# Editing a nanobody against a bacterial acylphosphatase

The nanobody covered an aromatic patch on a bacterial acylphosphatase, where a loop runs into a helix, along with a neighbouring proline-containing loop and a charged rim. All structures and binding effects described here were computed, not measured.

Target: MAAIIARRFLISGRVQGVFFRWFAKERADSLSLKGWVCNLPDGKVEVWAEGEEDKIRELRSHLQQGPPEAYVTSVQETEEEPRRIYTNFSISHFYR

Starting nanobody: QVQLVESGGGLVQAGGSLRLSCAASGFTLSKRYTAWYRQAPGKEREWVAAIGARLGLTRYADSVKGRFTISRDNAKNTVYLQMNSLKPEDTAVYYCNVVERLSDDYFRPYWGQGTQVTVSA

Here is the predicted structure of the unmutated complex.
Amino acid sequence: MAAIIARRFLISGRVQGVFFRWFAKERADSLSLKGWVCNLPDGKVEVWAEGEEDKIRELRSHLQQGPPEAYVTSVQETEEEPRRIYTNFSISHFYR
Amino acid sequence: QVQLVESGGGLVQAGGSLRLSCAASGFTLSKRYTAWYRQAPGKEREWVAAIGARLGLTRYADSVKGRFTISRDNAKNTVYLQMNSLKPEDTAVYYCNVVERLSDDYFRPYWGQGTQVTVSA
Repeated sequence: MAAIIARRFLISGRVQGVFFRWFAKERADSLSLKGWVCNLPDGKVEVWAEGEEDKIRELRSHLQQGPPEAYVTSVQETEEEPRRIYTNFSISHFYR
Repeated sequence: QVQLVESGGGLVQAGGSLRLSCAASGFTLSKRYTAWYRQAPGKEREWVAAIGARLGLTRYADSVKGRFTISRDNAKNTVYLQMNSLKPEDTAVYYCNVVERLSDDYFRPYWGQGTQVTVSA
């Protein structure tokens, strides 16, 4: 059984208003990851992802690239405990 | 009624070229995020190329960079994927995805039916 891990990503740069949340959701869905993505008030994007470690690593690579017209200056990654409550990957209306 | 129709797929020998089209009706493609995806049998859907909504800047997957070109013709309401130097590993069903931002937090995706590309050795 592959271990399920959780990661929180904080993405900085010109990352809002460029379809970043859609990009993140589509990539996470294709990787069978669960969690959420949201815009933060300070202009950053935050991602919570749960799933297999190799798939989360692949997601991180996509987040560092970003969609067209995004300019990613950093991706801060934090280890977290899986919450195991998510059934899909969603664009969140509520901050966390 | 919104429709996306892909066309231009087919069988081609390695090293050849194809141009895929994604024609939209029922809405306009200008100022909308558009991407091409592909899916080979038994594999996960793979993002290939995208063109941005506002500036029309492009981005490509590493596996196709330098060989494929995405473009948008607003007058014809069509997005293209020019595929050059095709390889057998490019064999897949190619899908057009257009995304409409309806509000700050709500995105509406549209998908075409797909077009088959087969590259023989």

Numbering is sequential along each chain, not by an antibody scheme. Among the nanobody's binding loops (CDRs), Tyr33 in CDR1 and Val99 and Phe107 in CDR3 lay against target Phe19 and Trp22. The CDR2 backbone hydrogen-bonded to target Glu69, while Asp104 and Asp105 in CDR3 formed salt bridges with target Arg21.

## Arginine 101 to lysine, phenylalanine 107 to histidine

This CDR3 mutant was predicted to bind worse than the starting design. Lys101, like arginine, touched target Phe19 and held a positive charge near target Arg21. The smaller, more polar His107 lost contact with Arg21, so packing may have suffered without any relief from repulsion.

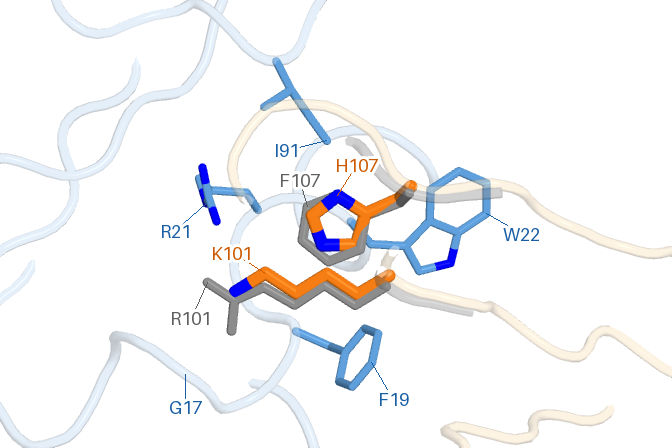
Arginine 101 to lysine and phenylalanine 107 to histidine (old gray, new orange), with target Phe19, Arg21 and Trp22 (blue). Here and below, any dashes link polar atoms that lie close in one sampled model; some don't hold up in repeat predictions, and the text doesn't count them.

## Glycine 52 to arginine, arginine 59 to tyrosine

Predicted affinity was lower with these CDR2 edits. The nanobody adopted a different pose: Arg52 hydrogen-bonded to target Ser92, and Tyr59 to target Glu46 instead of the loop around target Pro67. The original pose may have lacked room for arginine at binder position 52.

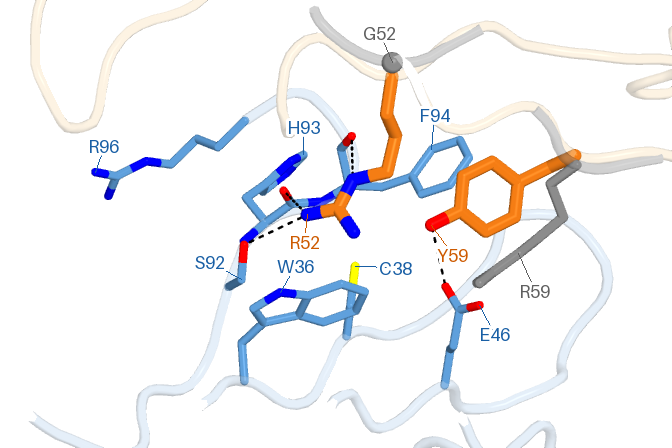
Glycine 52 to arginine and arginine 59 to tyrosine, old binder overlaid on the new pose, with target Glu46 and Ser92.

## Alanine 53 to isoleucine, arginine 101 to glycine

Predicted binding was far weaker. Ile53 in CDR2 still touched target Phe19 and added a backbone hydrogen bond to target Glu69, but Gly101 scarcely reached Phe19. Lost packing or a more flexible CDR3 could account for the decline.

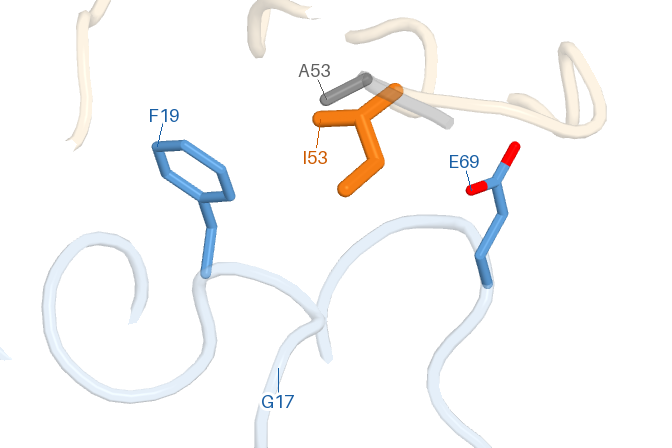
Alanine 53 to isoleucine, with target Phe19 and Glu69.

## Valine 99 to serine, phenylalanine 107 to isoleucine

This mutant was far inferior by the score, and no reliable complex emerged. Both original side chains had covered target Phe19 and Trp22, rings that a small polar serine and a nonaromatic isoleucine would probably shield less well.

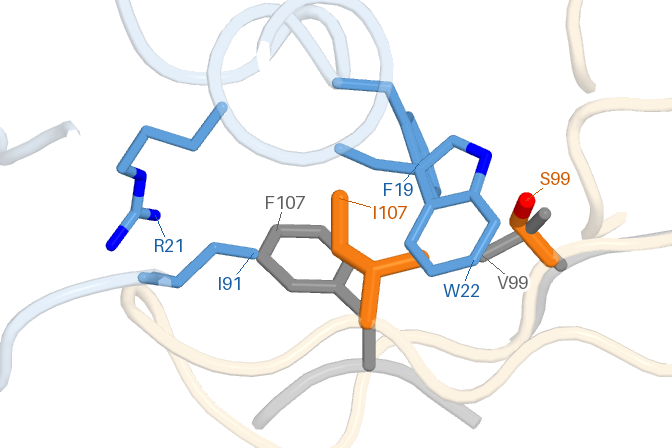
Valine 99 to serine and phenylalanine 107 to isoleucine, overlaid on the earlier pose, with target Phe19 and Trp22.

## Alanine 53 to valine, arginine 59 to aspartate

The pair lowered predicted affinity. Val53 stayed against target Phe19 and gained a backbone hydrogen bond to target Glu69. The shorter Asp59 bonded to target Gln65 but lost arginine's bonds to the Gly66 and Pro67 backbone. Neither edit's effect was isolated.

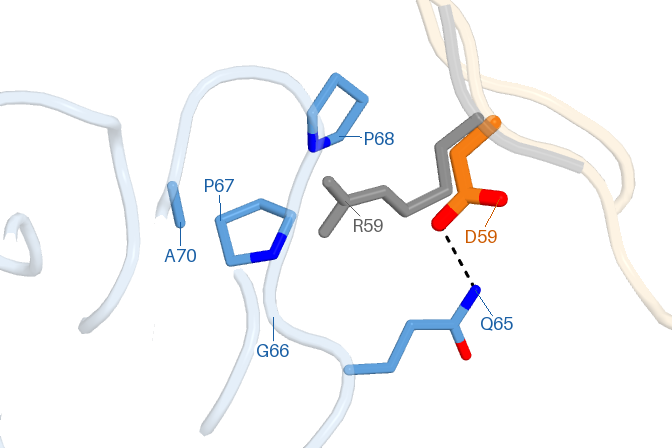
Arginine 59 to aspartate, with target Gln65, Pro67 and Pro68.

## Glycine 52 to proline, arginine 59 to isoleucine

The nanobody was predicted to bind much worse. Pro52 pressed on target Pro68 and Glu69, which glycine had only grazed, and Ile59 kept arginine's packing without its hydrogen bonds. Binder Leu55 lost its backbone bond to Glu69, suggesting that CDR2 was distorted.

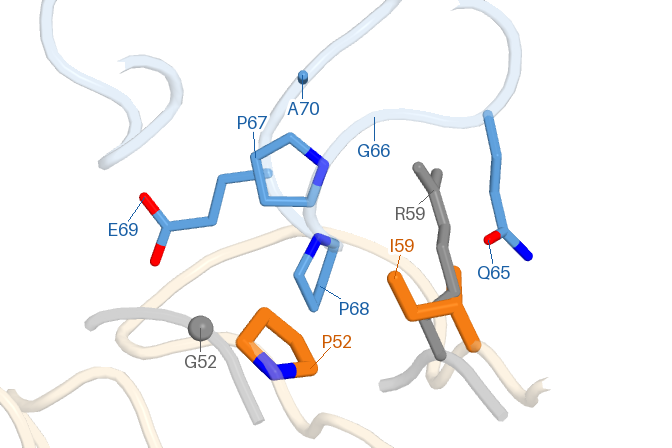
Glycine 52 to proline and arginine 59 to isoleucine, with target Gln65, Pro68 and Glu69.

## Tyrosine 33 to leucine, valine 99 to tryptophan

Predicted affinity was far lower, with no dependable pose. Both original residues had rested on target Phe19 and Trp22. Removing one ring and adding a larger one elsewhere may have spoiled that fit, although both replacements were hydrophobic.

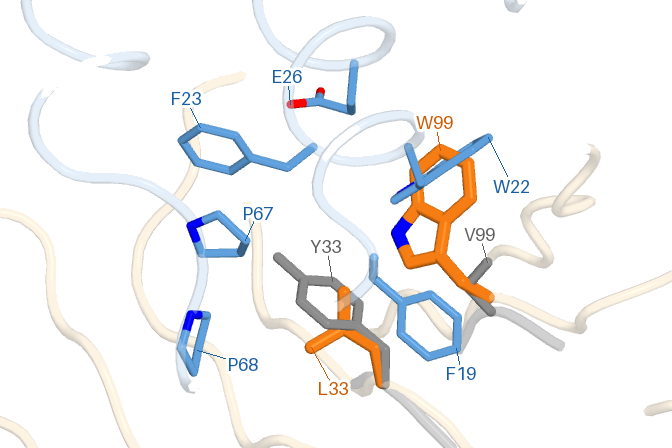
Tyrosine 33 to leucine and valine 99 to tryptophan, overlaid on the earlier pose, with target Phe19 and Trp22.

## Alanine 50 to leucine, aspartate 104 to glycine

These edits gave much weaker predicted binding and left the nanobody's placement uncertain. Ala50 in CDR2 had sat against target Pro68, where leucine may be too bulky, and glycine could not supply aspartate's salt bridge to target Arg21.

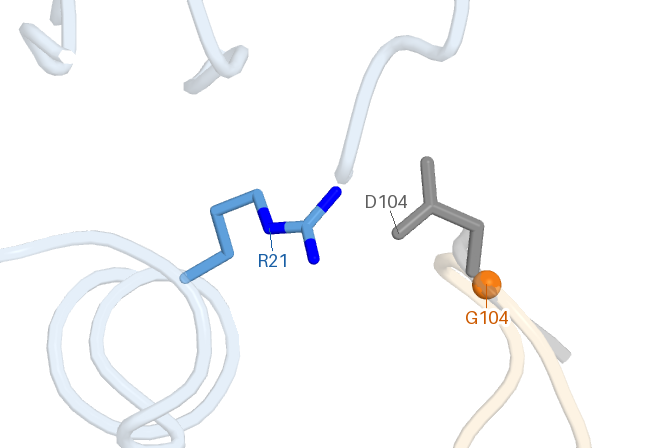
Aspartate 104 to glycine, with target Arg21.

## Alanine 50 to valine, phenylalanine 107 to tryptophan

By the score, this mutant was far inferior. Yet Val50 still met target Pro68, Trp107 retained all of phenylalanine's partners, and extra packing appeared elsewhere. The contacts did not explain the result.

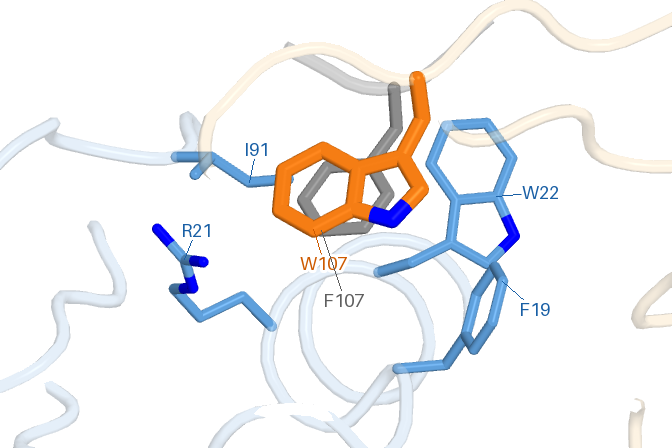
Phenylalanine 107 to tryptophan, with target Phe19, Arg21, Trp22 and Ile91.

## Alanine 50 to methionine, glycine 52 to histidine

This CDR2 mutant was predicted to bind far worse and could not be placed reliably. Both small residues had faced target Pro68, so larger ones may have prevented a close approach.

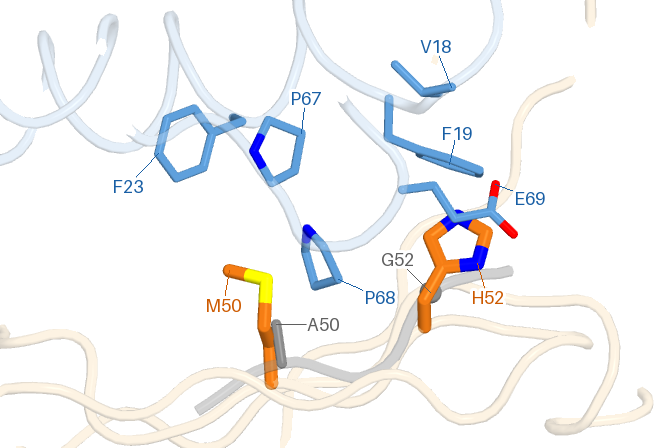
Alanine 50 to methionine and glycine 52 to histidine, with target Phe19, Pro68 and Glu69.

## Glycine 52 to lysine, aspartate 105 to leucine

Predicted affinity was much lower, and the binding geometry was unresolved. Lysine may have crowded target Pro68 and Glu69, while leucine could not reproduce aspartate's polar bonds to target Arg21 and His93. The starting nanobody remained the best design so far.

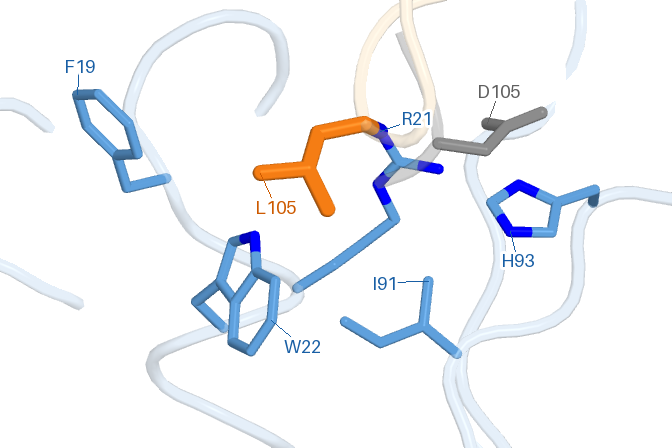
Aspartate 105 to leucine, with target Arg21, Ile91 and His93.

## Leucine 55 to arginine, aspartate 105 to threonine

Predicted binding was stronger, and both edits were carried forward. Arg55 in CDR2 kept leucine's contacts with target Glu69, an acidic neighbour that may suit it despite nearby target Arg14. Thr105 gave up the salt bridge to target Arg21 but lay against target Ile91, Ser92 and His93, while binder Asp104 gained a hydrogen bond to His93. Either edit could have been responsible.

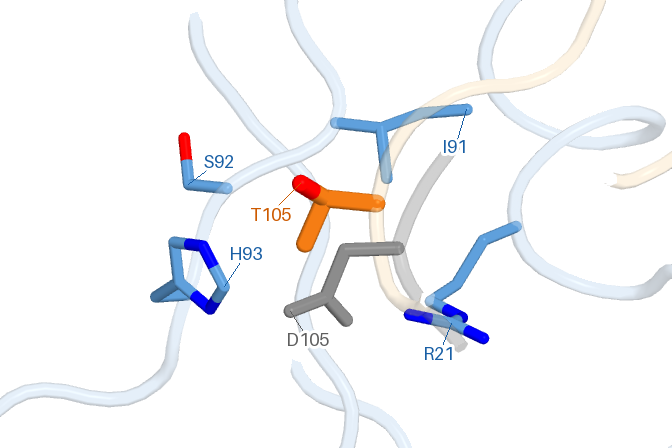
Aspartate 105 to threonine, with target Arg21, Ile91, Ser92 and His93.

## Glycine 52 to serine, valine 99 to leucine

Against the new best design so far, this mutant was predicted to bind much worse. Ser52 added a hydrogen bond to target Glu69, and Leu99 still touched target Phe19 and Trp22. However, binder Tyr33 lost Trp22 and binder Ala53 lost Phe19 and Glu69, suggesting that the added bulk displaced neighbours.

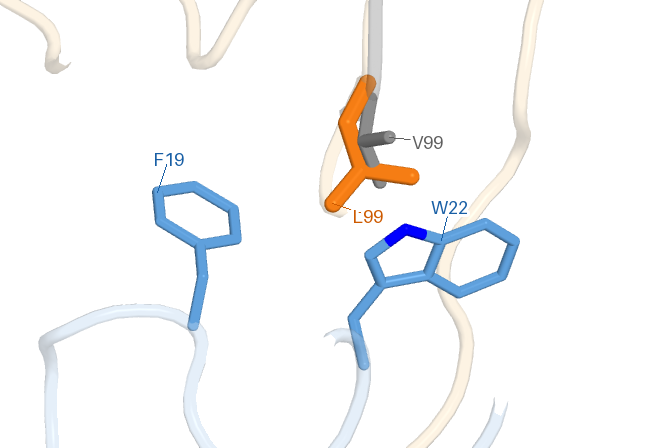
Valine 99 to leucine, with target Phe19 and Trp22.

## Threonine 34 to serine, arginine 101 to glutamine

Predicted affinity was higher, making this the best design so far. Neutral Gln101 preserved the contact with target Phe19 and plausibly relieved repulsion from target Arg21, although binder Asp104 lost its bond to target His93. Position 34 in CDR1 had no consistent target contact before or after, but may have contributed indirectly.

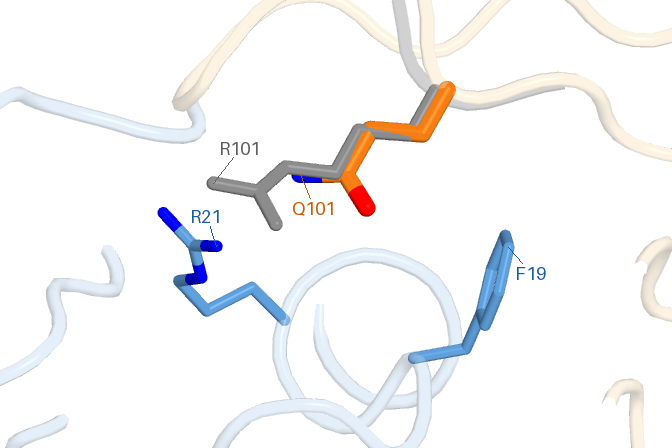
Arginine 101 to glutamine, with target Phe19 and Arg21.

## Tyrosine 33 to asparagine, valine 99 to isoleucine

The mutant was far inferior by the score and yielded no trustworthy pose. Asparagine removed a ring that had met the target's aromatic patch, and isoleucine added bulk beside target Phe19 and Trp22. Either could have disturbed the fit.

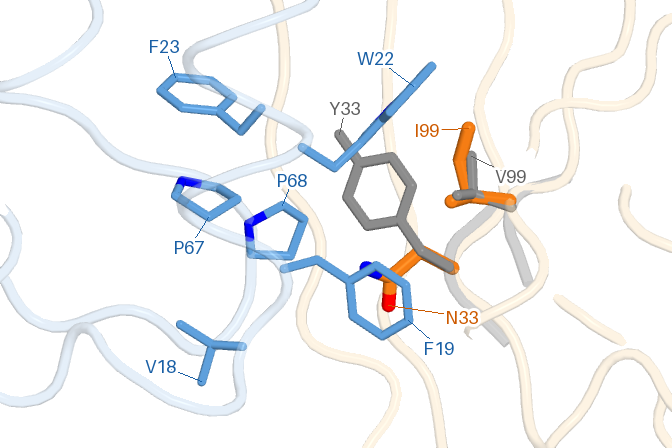
Tyrosine 33 to asparagine and valine 99 to isoleucine, overlaid on the earlier pose, with target Phe19 and Trp22.

## Arginine 59 to leucine, phenylalanine 107 to glutamate

Predicted binding was much weaker, without a well-defined complex. Leucine could not make arginine's hydrogen bonds to the backbone of target Gly66 and Ala70. Glutamate put a charge where phenylalanine had met target Phe19, Trp22 and Ile91, probably a costly place to bury one.

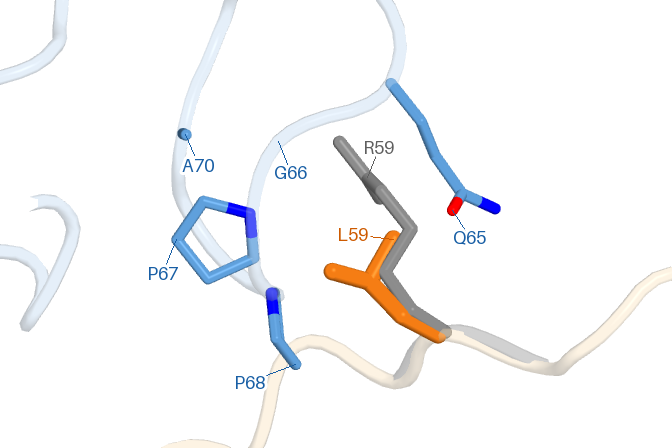
Arginine 59 to leucine, overlaid on the earlier pose, with target Gly66, Pro68 and Ala70.

## Arginine 32 to lysine, arginine 59 to glycine

This mutant was predicted to bind better, and both edits were kept. Position 32 in CDR1 still made no lasting target contact, and Gly59 gave up arginine's contacts, only brushing target Pro68. In the framework, Glu44 gained a salt bridge to target Lys55, while Tyr37 lost its hydrogen bond to target Glu26. The nanobody may have settled differently, but the contacts did not clearly explain the gain.

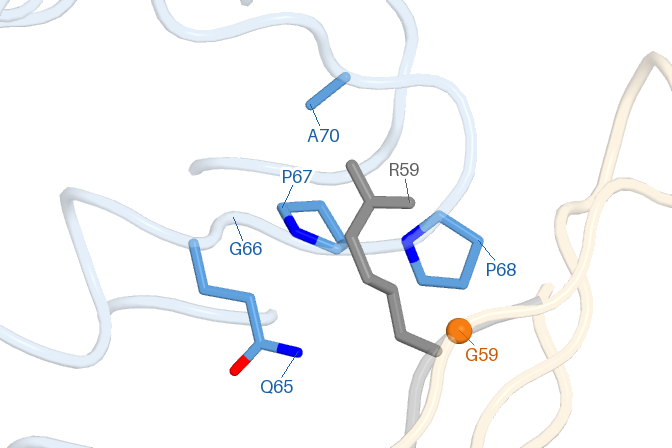
Arginine 59 to glycine, with target Gln65, Pro67 and Pro68.

## The final design and what the target favors

The best design overall carried Lys32, Ser34, Arg55, Gly59, Gln101 and Thr105, and its predicted affinity was far higher than that of the starting nanobody.

Final nanobody: QVQLVESGGGLVQAGGSLRLSCAASGFTLSKKYSAWYRQAPGKEREWVAAIGARRGLTGYADSVKGRFTISRDNAKNTVYLQMNSLKPEDTAVYYCNVVEQLSDTYFRPYWGQGTQVTVSA

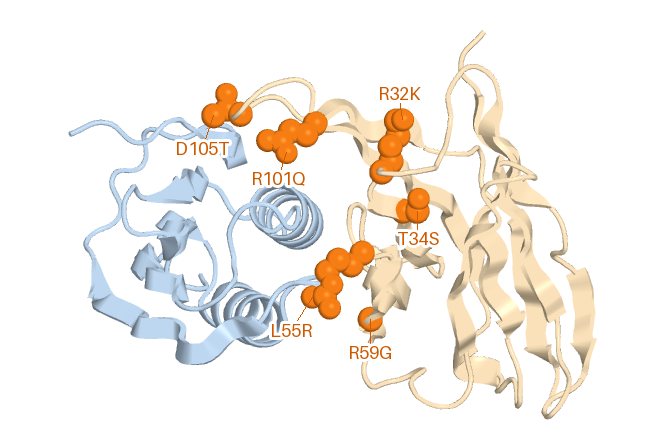
The final complex, with the target pale blue, the nanobody pale orange and the changed side chains as orange spheres.

The predictions favored a closely fitted hydrophobic centre on target Phe19 and Trp22, made of the binder's aromatic Tyr33 and Phe107 and compact Val99. They also favored small residues, Ala50 and Gly52, near target Pro68, with the backbone of binder residues 54 to 57 hydrogen-bonding to target Glu69. Framework Tyr37, Arg45 and Trp47 extended the final interface onto the target helix at Glu26 and Arg27.

Around target Arg21, the preferred binder combination was acidic Asp104 for the salt bridge, neutral Gln101 long enough to reach target Phe19, and Thr105 against target Ile91 and His93. The side-chain bonds of binder Arg59 and Asp105 were dispensable.

Because all edits came in pairs, preferences at single positions remain inferences. Within that limit, the predictions argued against enlarging binder positions 50, 52 or 99, making the centre polar, or replacing Tyr33 or Phe107, even with other hydrophobic residues.